# Pairing a minibinder with a strand of a Variovorax protein

A histidine sits in a loop just beyond an accessible β-strand, with a helix nearby. It marks the binding site on the target, the Variovorax "protein required for attachment to host cells", whose sequence here may be a single domain. No binder described here has been made or assayed; all structures and outcomes are computed.

Target: MKSQWIVVANASLARIFRQARHGGLEPVEALTHAQSRMHPSELAENDQGGGERDHHDDRFEARNDIRRKEHVRFARALADRLDKGLAAHEFDSLTILAAKPFLGELRQQLSEAVSARIGVALNNDFTALTAADLAQRLQALHATGGVEMHGAS

Starting 71-residue minibinder: SIDYIVRERLIKDPDGKPRILITIDFSNGEILETNYKDFAELLKKYKGKLDKKGIELAKRLLEEAKKVLNQ

Computed backbone of the complex, before any changes:
């Protein structure tokens, strides 16, 4: 496995890097879903919240449904990009650092082929780090054998 | 308003020089692509399809891409 991509993501922002030979990270693509940052109440005004799954909690979950639908669409867009990168032979292995619950959603959207290339997947939101800071964090991650790192708000 | 995702892609032309491509993927399947040099024309053409938050985001991503590309 020679070429590695590093993905850092949350529900509204994803950054994809290629690990360079000199140890730095070179940007490949960034994806942003500005609308997933809207207040849930603004989104929920137009959604009568459909998921009736035997629970009287459905009204409270209508607002979560809107945010979940936005997160699902964003996760699918990221997964589609990773599929294209794999088909174009742009990477052999993949590291994913994404905040839960988005990490879970992303993993559900990934193809089996892309999922097979994941070496490390951790619950971290590193989207605000510079490429240099991210590279340093990845070195620490390799030294500790993949111990989960905190990406404080 | 229609949902969209803004993409900022680092690509290389055939002579190896880096370029930044801005793509806006609308949920109806429409895709709008431009390089950063044509960004102003993009905004004029699609002003009605992007809300103010989307326009400001696209401008910020373009400026961030310039900084990354030039470092």

Each mutant of the binder is compared with the parent sequence, the best design so far. Residues belong to the binder unless marked as the target's.

## Mutant 1

Changing leucine 10 to glutamate is predicted to weaken binding. Leu10, in the first strand, rests against target Pro27 and pairs its backbone with target Val28. The mutant cannot be placed reliably, perhaps because a carboxylate suits this nonpolar patch poorly.

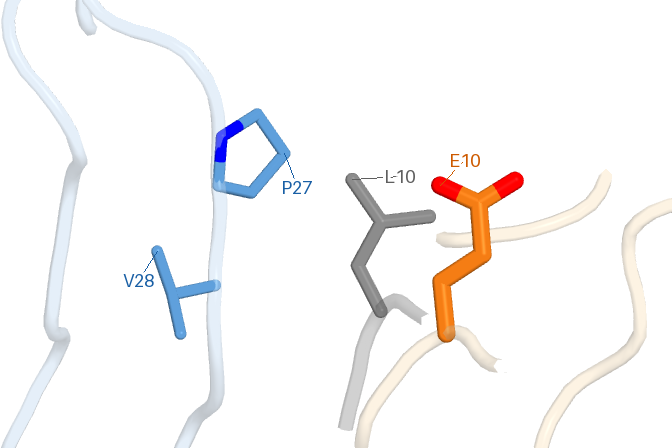
Leucine 10 to glutamate, with the old side chain gray, the new one orange, and target Pro27 and Val28 blue. Each close-up shows one of several predicted models, with close polar atoms joined by dashes; the description keeps to bonds found in a majority of the models.

## Mutant 2

For aspartate 3 to glutamate, tyrosine 4 to glutamate, arginine 7 to valine and aspartate 25 to glutamate, the computed result is a large loss of binding. In the parent, Asp3 and Arg7 form salt bridges with target Arg73 and Glu29, respectively. Tyr4 lies against target Gln35, and Asp25 grazes target Arg73. No dependable complex emerges. Disrupted charge pairing is plausible, but no single mutation can be blamed.

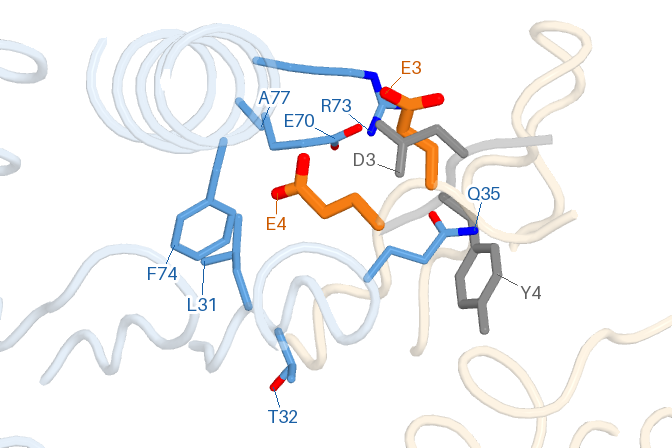
Aspartate 3 and tyrosine 4 to glutamate, overlaid near target Gln35, Glu70 and Arg73.

## Mutant 3

Between the parent sequence and the valine 6 to isoleucine mutant, the better predicted binder is the mutant. Position 6 keeps its backbone hydrogen bond with target Thr32. Ile5 gains contact with target Leu31, and Leu61 with target Leu13 and Arg15, while Tyr4 loses a hydrogen bond to target Gln35. The larger, still β-branched side chain may adjust packing while preserving the strand. Ile6 is carried forward.

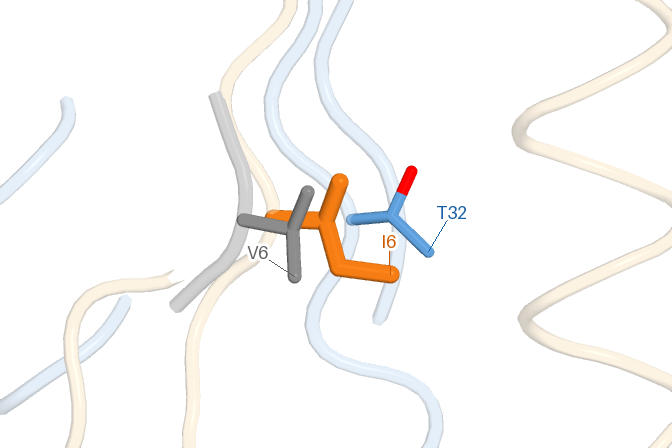
Valine 6 to isoleucine beside target Thr32.

## Mutant 4

With glutamate 8 changed to lysine, the binder is expected to bind far less strongly. Glu8 pairs with target Ala30 through its backbone, as lysine also could, yet the mutant's placement is uncertain. The contacts do not explain the loss.

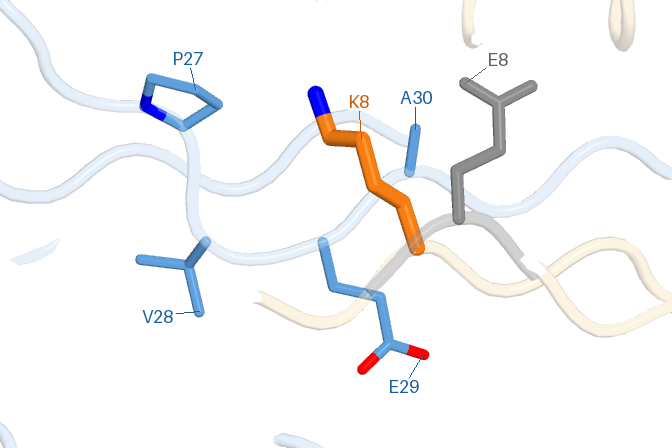
Glutamate 8 to lysine, overlaid near target Glu29 and Ala30.

## Mutant 5

Combining leucine 10 to tyrosine with leucine 57 to glutamate gives a predicted gain in binding. Tyr10 retains the backbone bond to target Val28 and adds packing against that residue and target Pro27; aromatic rings often sit well on proline. In the second helix, Glu57 meets target Thr32, whereas Leu57 only brushed target Leu13. Leu61 loses its contacts with target Leu13, Arg15 and Ala30. Either mutation could supply the gain, and both are kept.

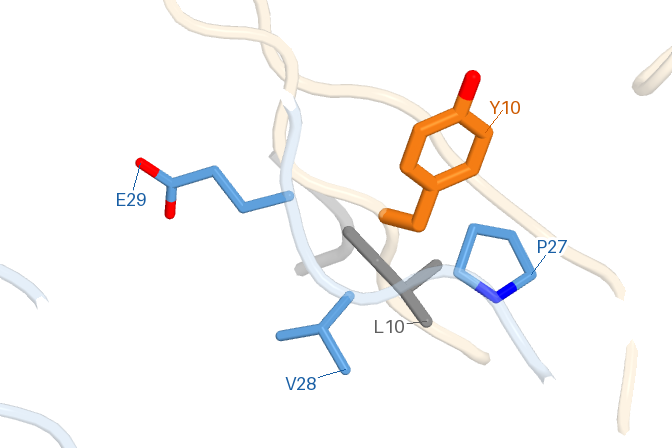
Leucine 10 to tyrosine beside target Pro27, Val28 and Glu29.

## Mutant 6

Against a mutant changing isoleucine 11 to glycine and aspartate 15 to glutamate, the parent sequence is the stronger predicted binder. Neither position touches the target consistently, before or after, so direct contacts offer no explanation.

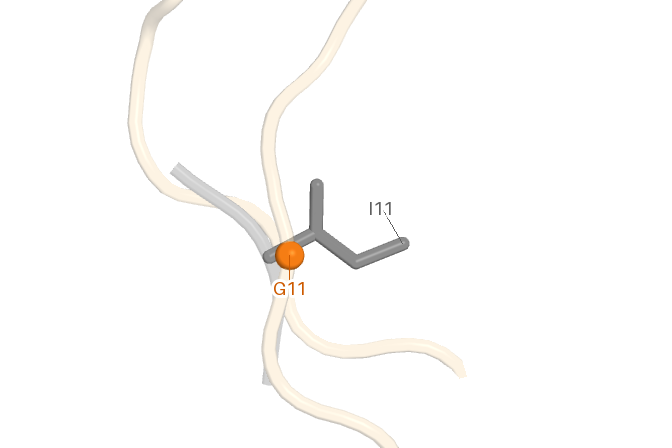
Isoleucine 11 to glycine, with no target residue close enough to show.

## Mutant 7

Changing glutamate 8 to proline and arginine 9 to tyrosine is predicted to weaken binding greatly. The parent's Glu8 backbone bonds with target Ala30, and Arg9 lies against target Glu29; the mutant has no reliable placement. Proline lacks an amide hydrogen and probably disrupts strand pairing, although Tyr9 may contribute.

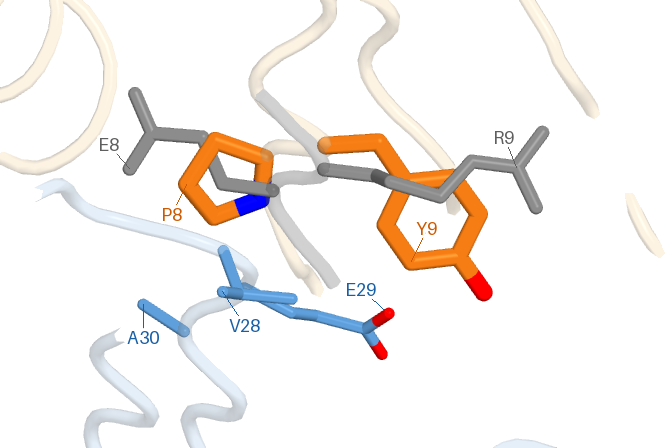
Glutamate 8 to proline and arginine 9 to tyrosine, overlaid near target Glu29 and Ala30.

## Mutant 8

For lysine 53 to glutamate, the predicted result is near parity with the parent sequence. Both side chains touch target Ala34. A salt bridge with target Glu42 gives way to packing and a hydrogen bond with target His39, apparently an even exchange. Lys53 stays.

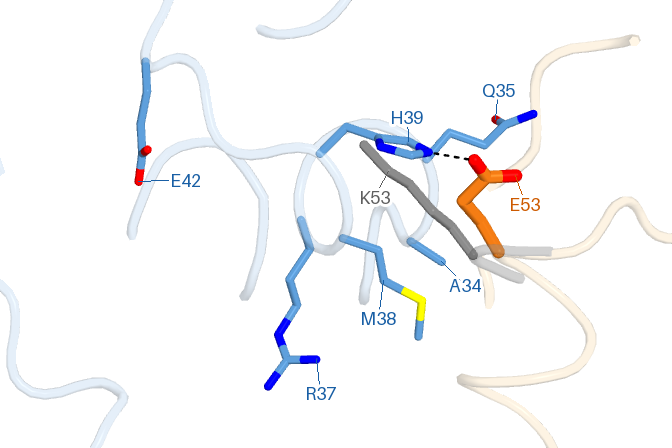
Lysine 53 to glutamate near target Ala34, His39 and Glu42.

## Mutant 9

This mutant changes serine 1 to histidine, isoleucine 5 to valine, aspartate 25 to glutamate and glutamate 57 to lysine. The parent sequence is by far the better predicted binder. Its Ile5 nestles among target Leu31, His33 and Phe74, and Glu57 touches target Thr32, while Ser1 and Asp25 make only glancing contacts. The mutant cannot be positioned with confidence. Valine may underfill the space at position 5, but its effect is not isolated.

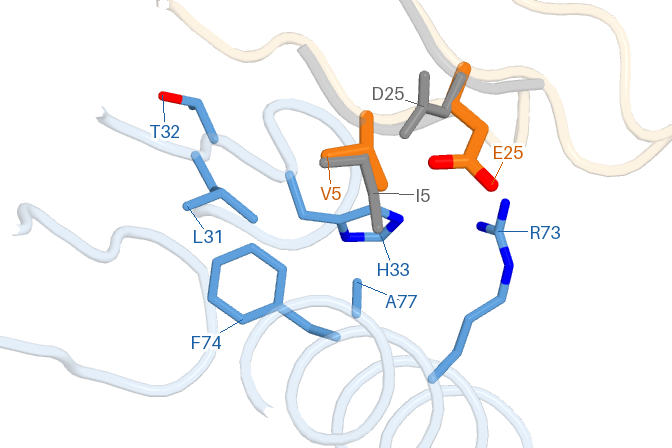
Isoleucine 5 to valine and aspartate 25 to glutamate, overlaid near target His33, Arg73 and Phe74.

## Mutant 10

After mutation of glutamate 8 to alanine, isoleucine 11 to glycine, isoleucine 22 to phenylalanine and glutamate 30 to methionine, the binder is expected to bind more strongly. Ala8 preserves the backbone bond with target Ala30, and the other three positions still make no lasting target contact. The binder shifts: Ile2 gives up a hydrogen bond to target Gln35 for backbone pairing with target Ser36, and Tyr4 pairs with target Ala34.

Longer pairing may explain the gain, though no single mutation earns the credit. All four enter the parent sequence, including Gly11, which was rejected in different company in mutant 6.

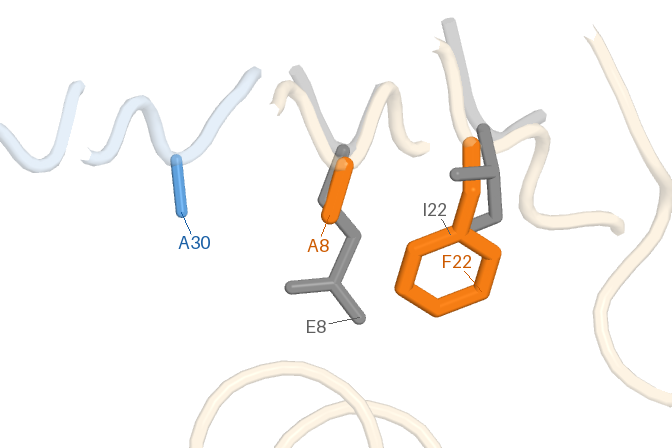
Glutamate 8 to alanine and isoleucine 22 to phenylalanine, with target Ala30.

## Mutant 11

For aspartate 3 to glutamate with alanine 8 to histidine, the outcome is a large loss of modelled binding. Glu3 retains the hydrogen bond to target His33 and the salt bridge with target Arg73, but its packing moves from the histidine to the arginine. His8 still pairs with target Ala30. Such modest differences do not readily account for the loss.

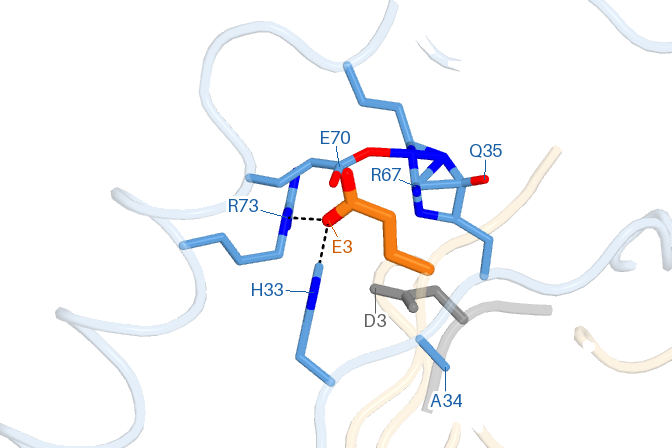
Aspartate 3 to glutamate near target His33, Glu70 and Arg73.

## Mutant 12

Of the parent sequence and the isoleucine 2 to glutamine mutant, neither is clearly the better predicted binder. Gln2 keeps the backbone pairing with target Ser36 and adds a hydrogen bond there, while Asp51 reaches target Arg37. Position 2 seems to act mainly through its backbone, and Ile2 remains.

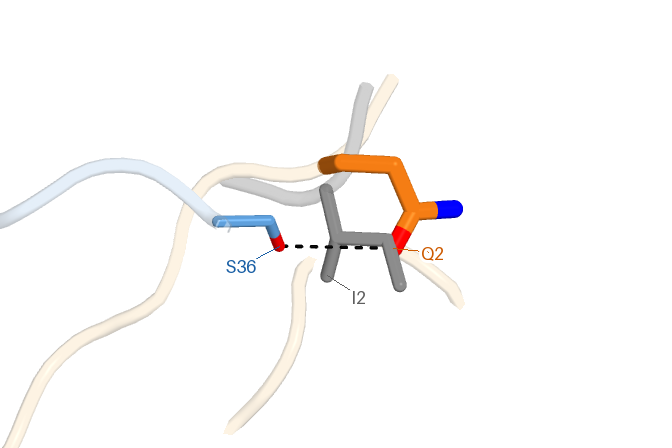
Isoleucine 2 to glutamine beside target Ser36.

## Mutant 13

Changing glutamate 56 to lysine and glutamate 57 to lysine is predicted to make binding much weaker. Glu56 has no persistent target contact, while Glu57 rests on target Thr32. No trustworthy complex results. Added positive charge may repel target Arg37; this would also fit mutant 9, but neither isolates Lys57.

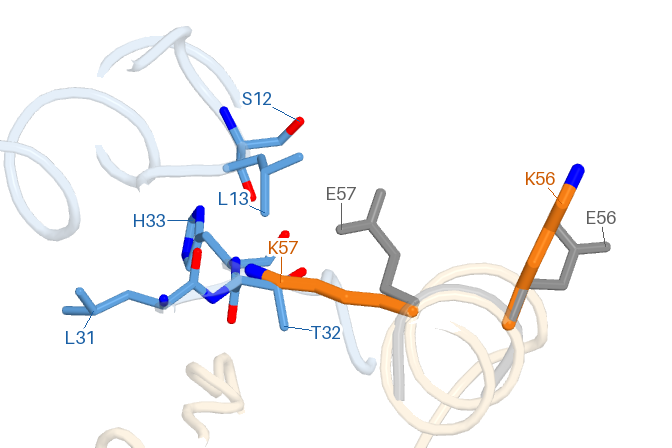
Glutamates 56 and 57 to lysine, overlaid near target Leu13 and Thr32.

## Mutant 14

For alanine 58 to glycine, the computed result is a gain in binding. Neither residue contacts the target steadily, but the binder repositions. Glu57 forms a salt bridge with target Arg37, Leu61 meets target Ala30, and Val68 reaches target Pro27, while Ile2 and Tyr4 lose their backbone pairing. Removing a methyl group may let the helix settle more favorably. Gly58 is carried forward.

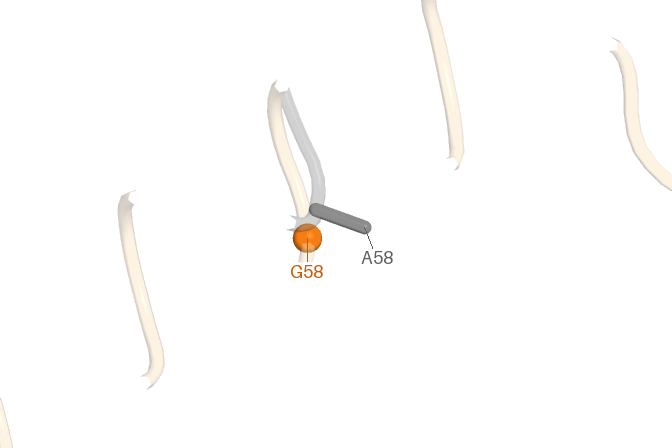
Alanine 58 to glycine, with no target residue near enough to draw.

## Mutant 15

Compared with the isoleucine 5 to threonine mutant, the parent sequence is much the stronger predicted binder. Ile5 fits against target His33, Arg73 and Phe74. Thr5 touches target Leu31 and Phe74 and hydrogen-bonds to target His33, but the binder moves, losing the Glu57 salt bridge and Leu61's packing on target Ala30 and Thr32. A smaller, polar side chain appears to be a poor substitute for hydrophobic bulk here.

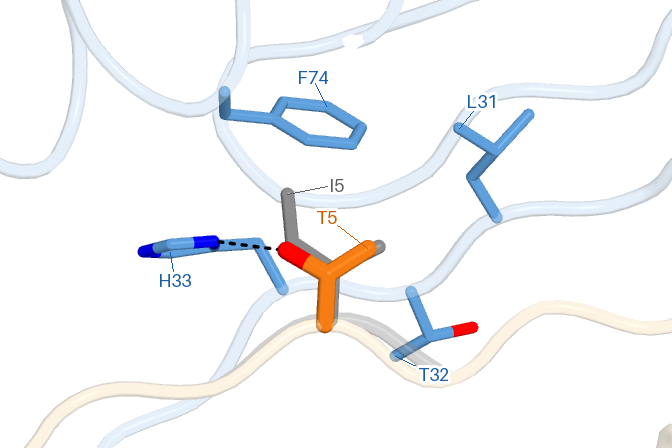
Isoleucine 5 to threonine, overlaid near target Leu31, His33 and Phe74.

## Mutant 16

Changing aspartate 3 to serine, arginine 9 to lysine, glycine 54 to arginine and glutamate 64 to aspartate is expected to weaken binding sharply. Ser3 offers target Arg73 a hydrogen bond in place of a salt bridge, and no longer bonds to target His33. Lys9 still touches target Glu29, Asp64 still pairs with target Arg15, and Arg54 leans on target Ala34, which glycine only skimmed. The binder shifts, restoring backbone pairing at Ile2 and Tyr4 but separating Glu57 from target Thr32 and Arg37. The lost salt bridges may matter most, though the mutations' effects cannot be separated.

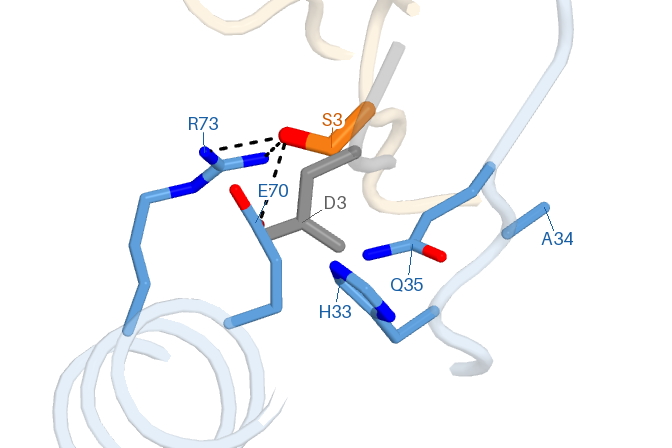
Aspartate 3 to serine, overlaid near target His33, Glu70 and Arg73.

## What this target wants from a binder

The best design is mutant 14, which inherits the mutations of mutants 3, 5 and 10. Its interface is modelled with confidence, and it is predicted to bind far better than the starting design.

Final sequence: SIDYIIRARYGKDPDGKPRILFTIDFSNGMILETNYKDFAELLKKYKGKLDKKGIEEGKRLLEEAKKVLNQ

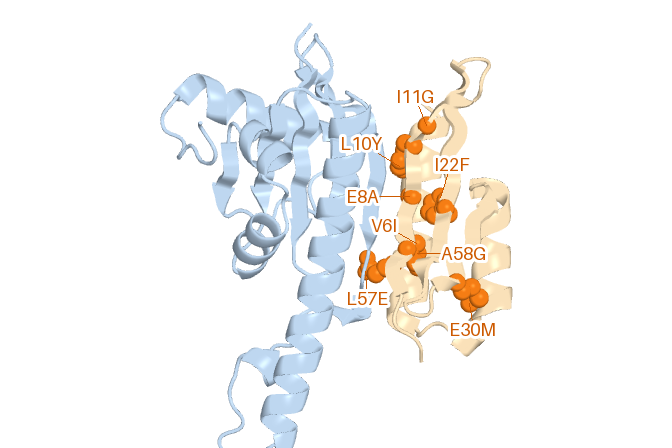
The final complex, with the target pale blue, the binder pale orange and side chains that differ from the start as orange spheres.

The predictions favor a strand whose positions 6, 8 and 10 pair through the backbone with target Thr32, Ala30 and Val28. Isoleucine is preferred over valine at 6, alanine or glutamate is accommodated at 8, and a nonpolar or aromatic side chain suits 10. Near target His33, they favor hydrophobic Ile5 against target Phe74 and the short, acidic Asp3 beside target Arg73. Arg7 supplies a positive partner for target Glu29.

In the favored design, the second helix presents acidic Glu57 and Glu64 to target Arg37 and Arg15, and nonpolar Leu61 and Val68 to the target strand, with glycine at 58. The clearest changes to avoid are threonine at 5, lysine at 8 and glutamate at 10. Combined mutations also argue, less decisively, against proline in the pairing strand, replacement of Asp3, and lysines at 56 and 57.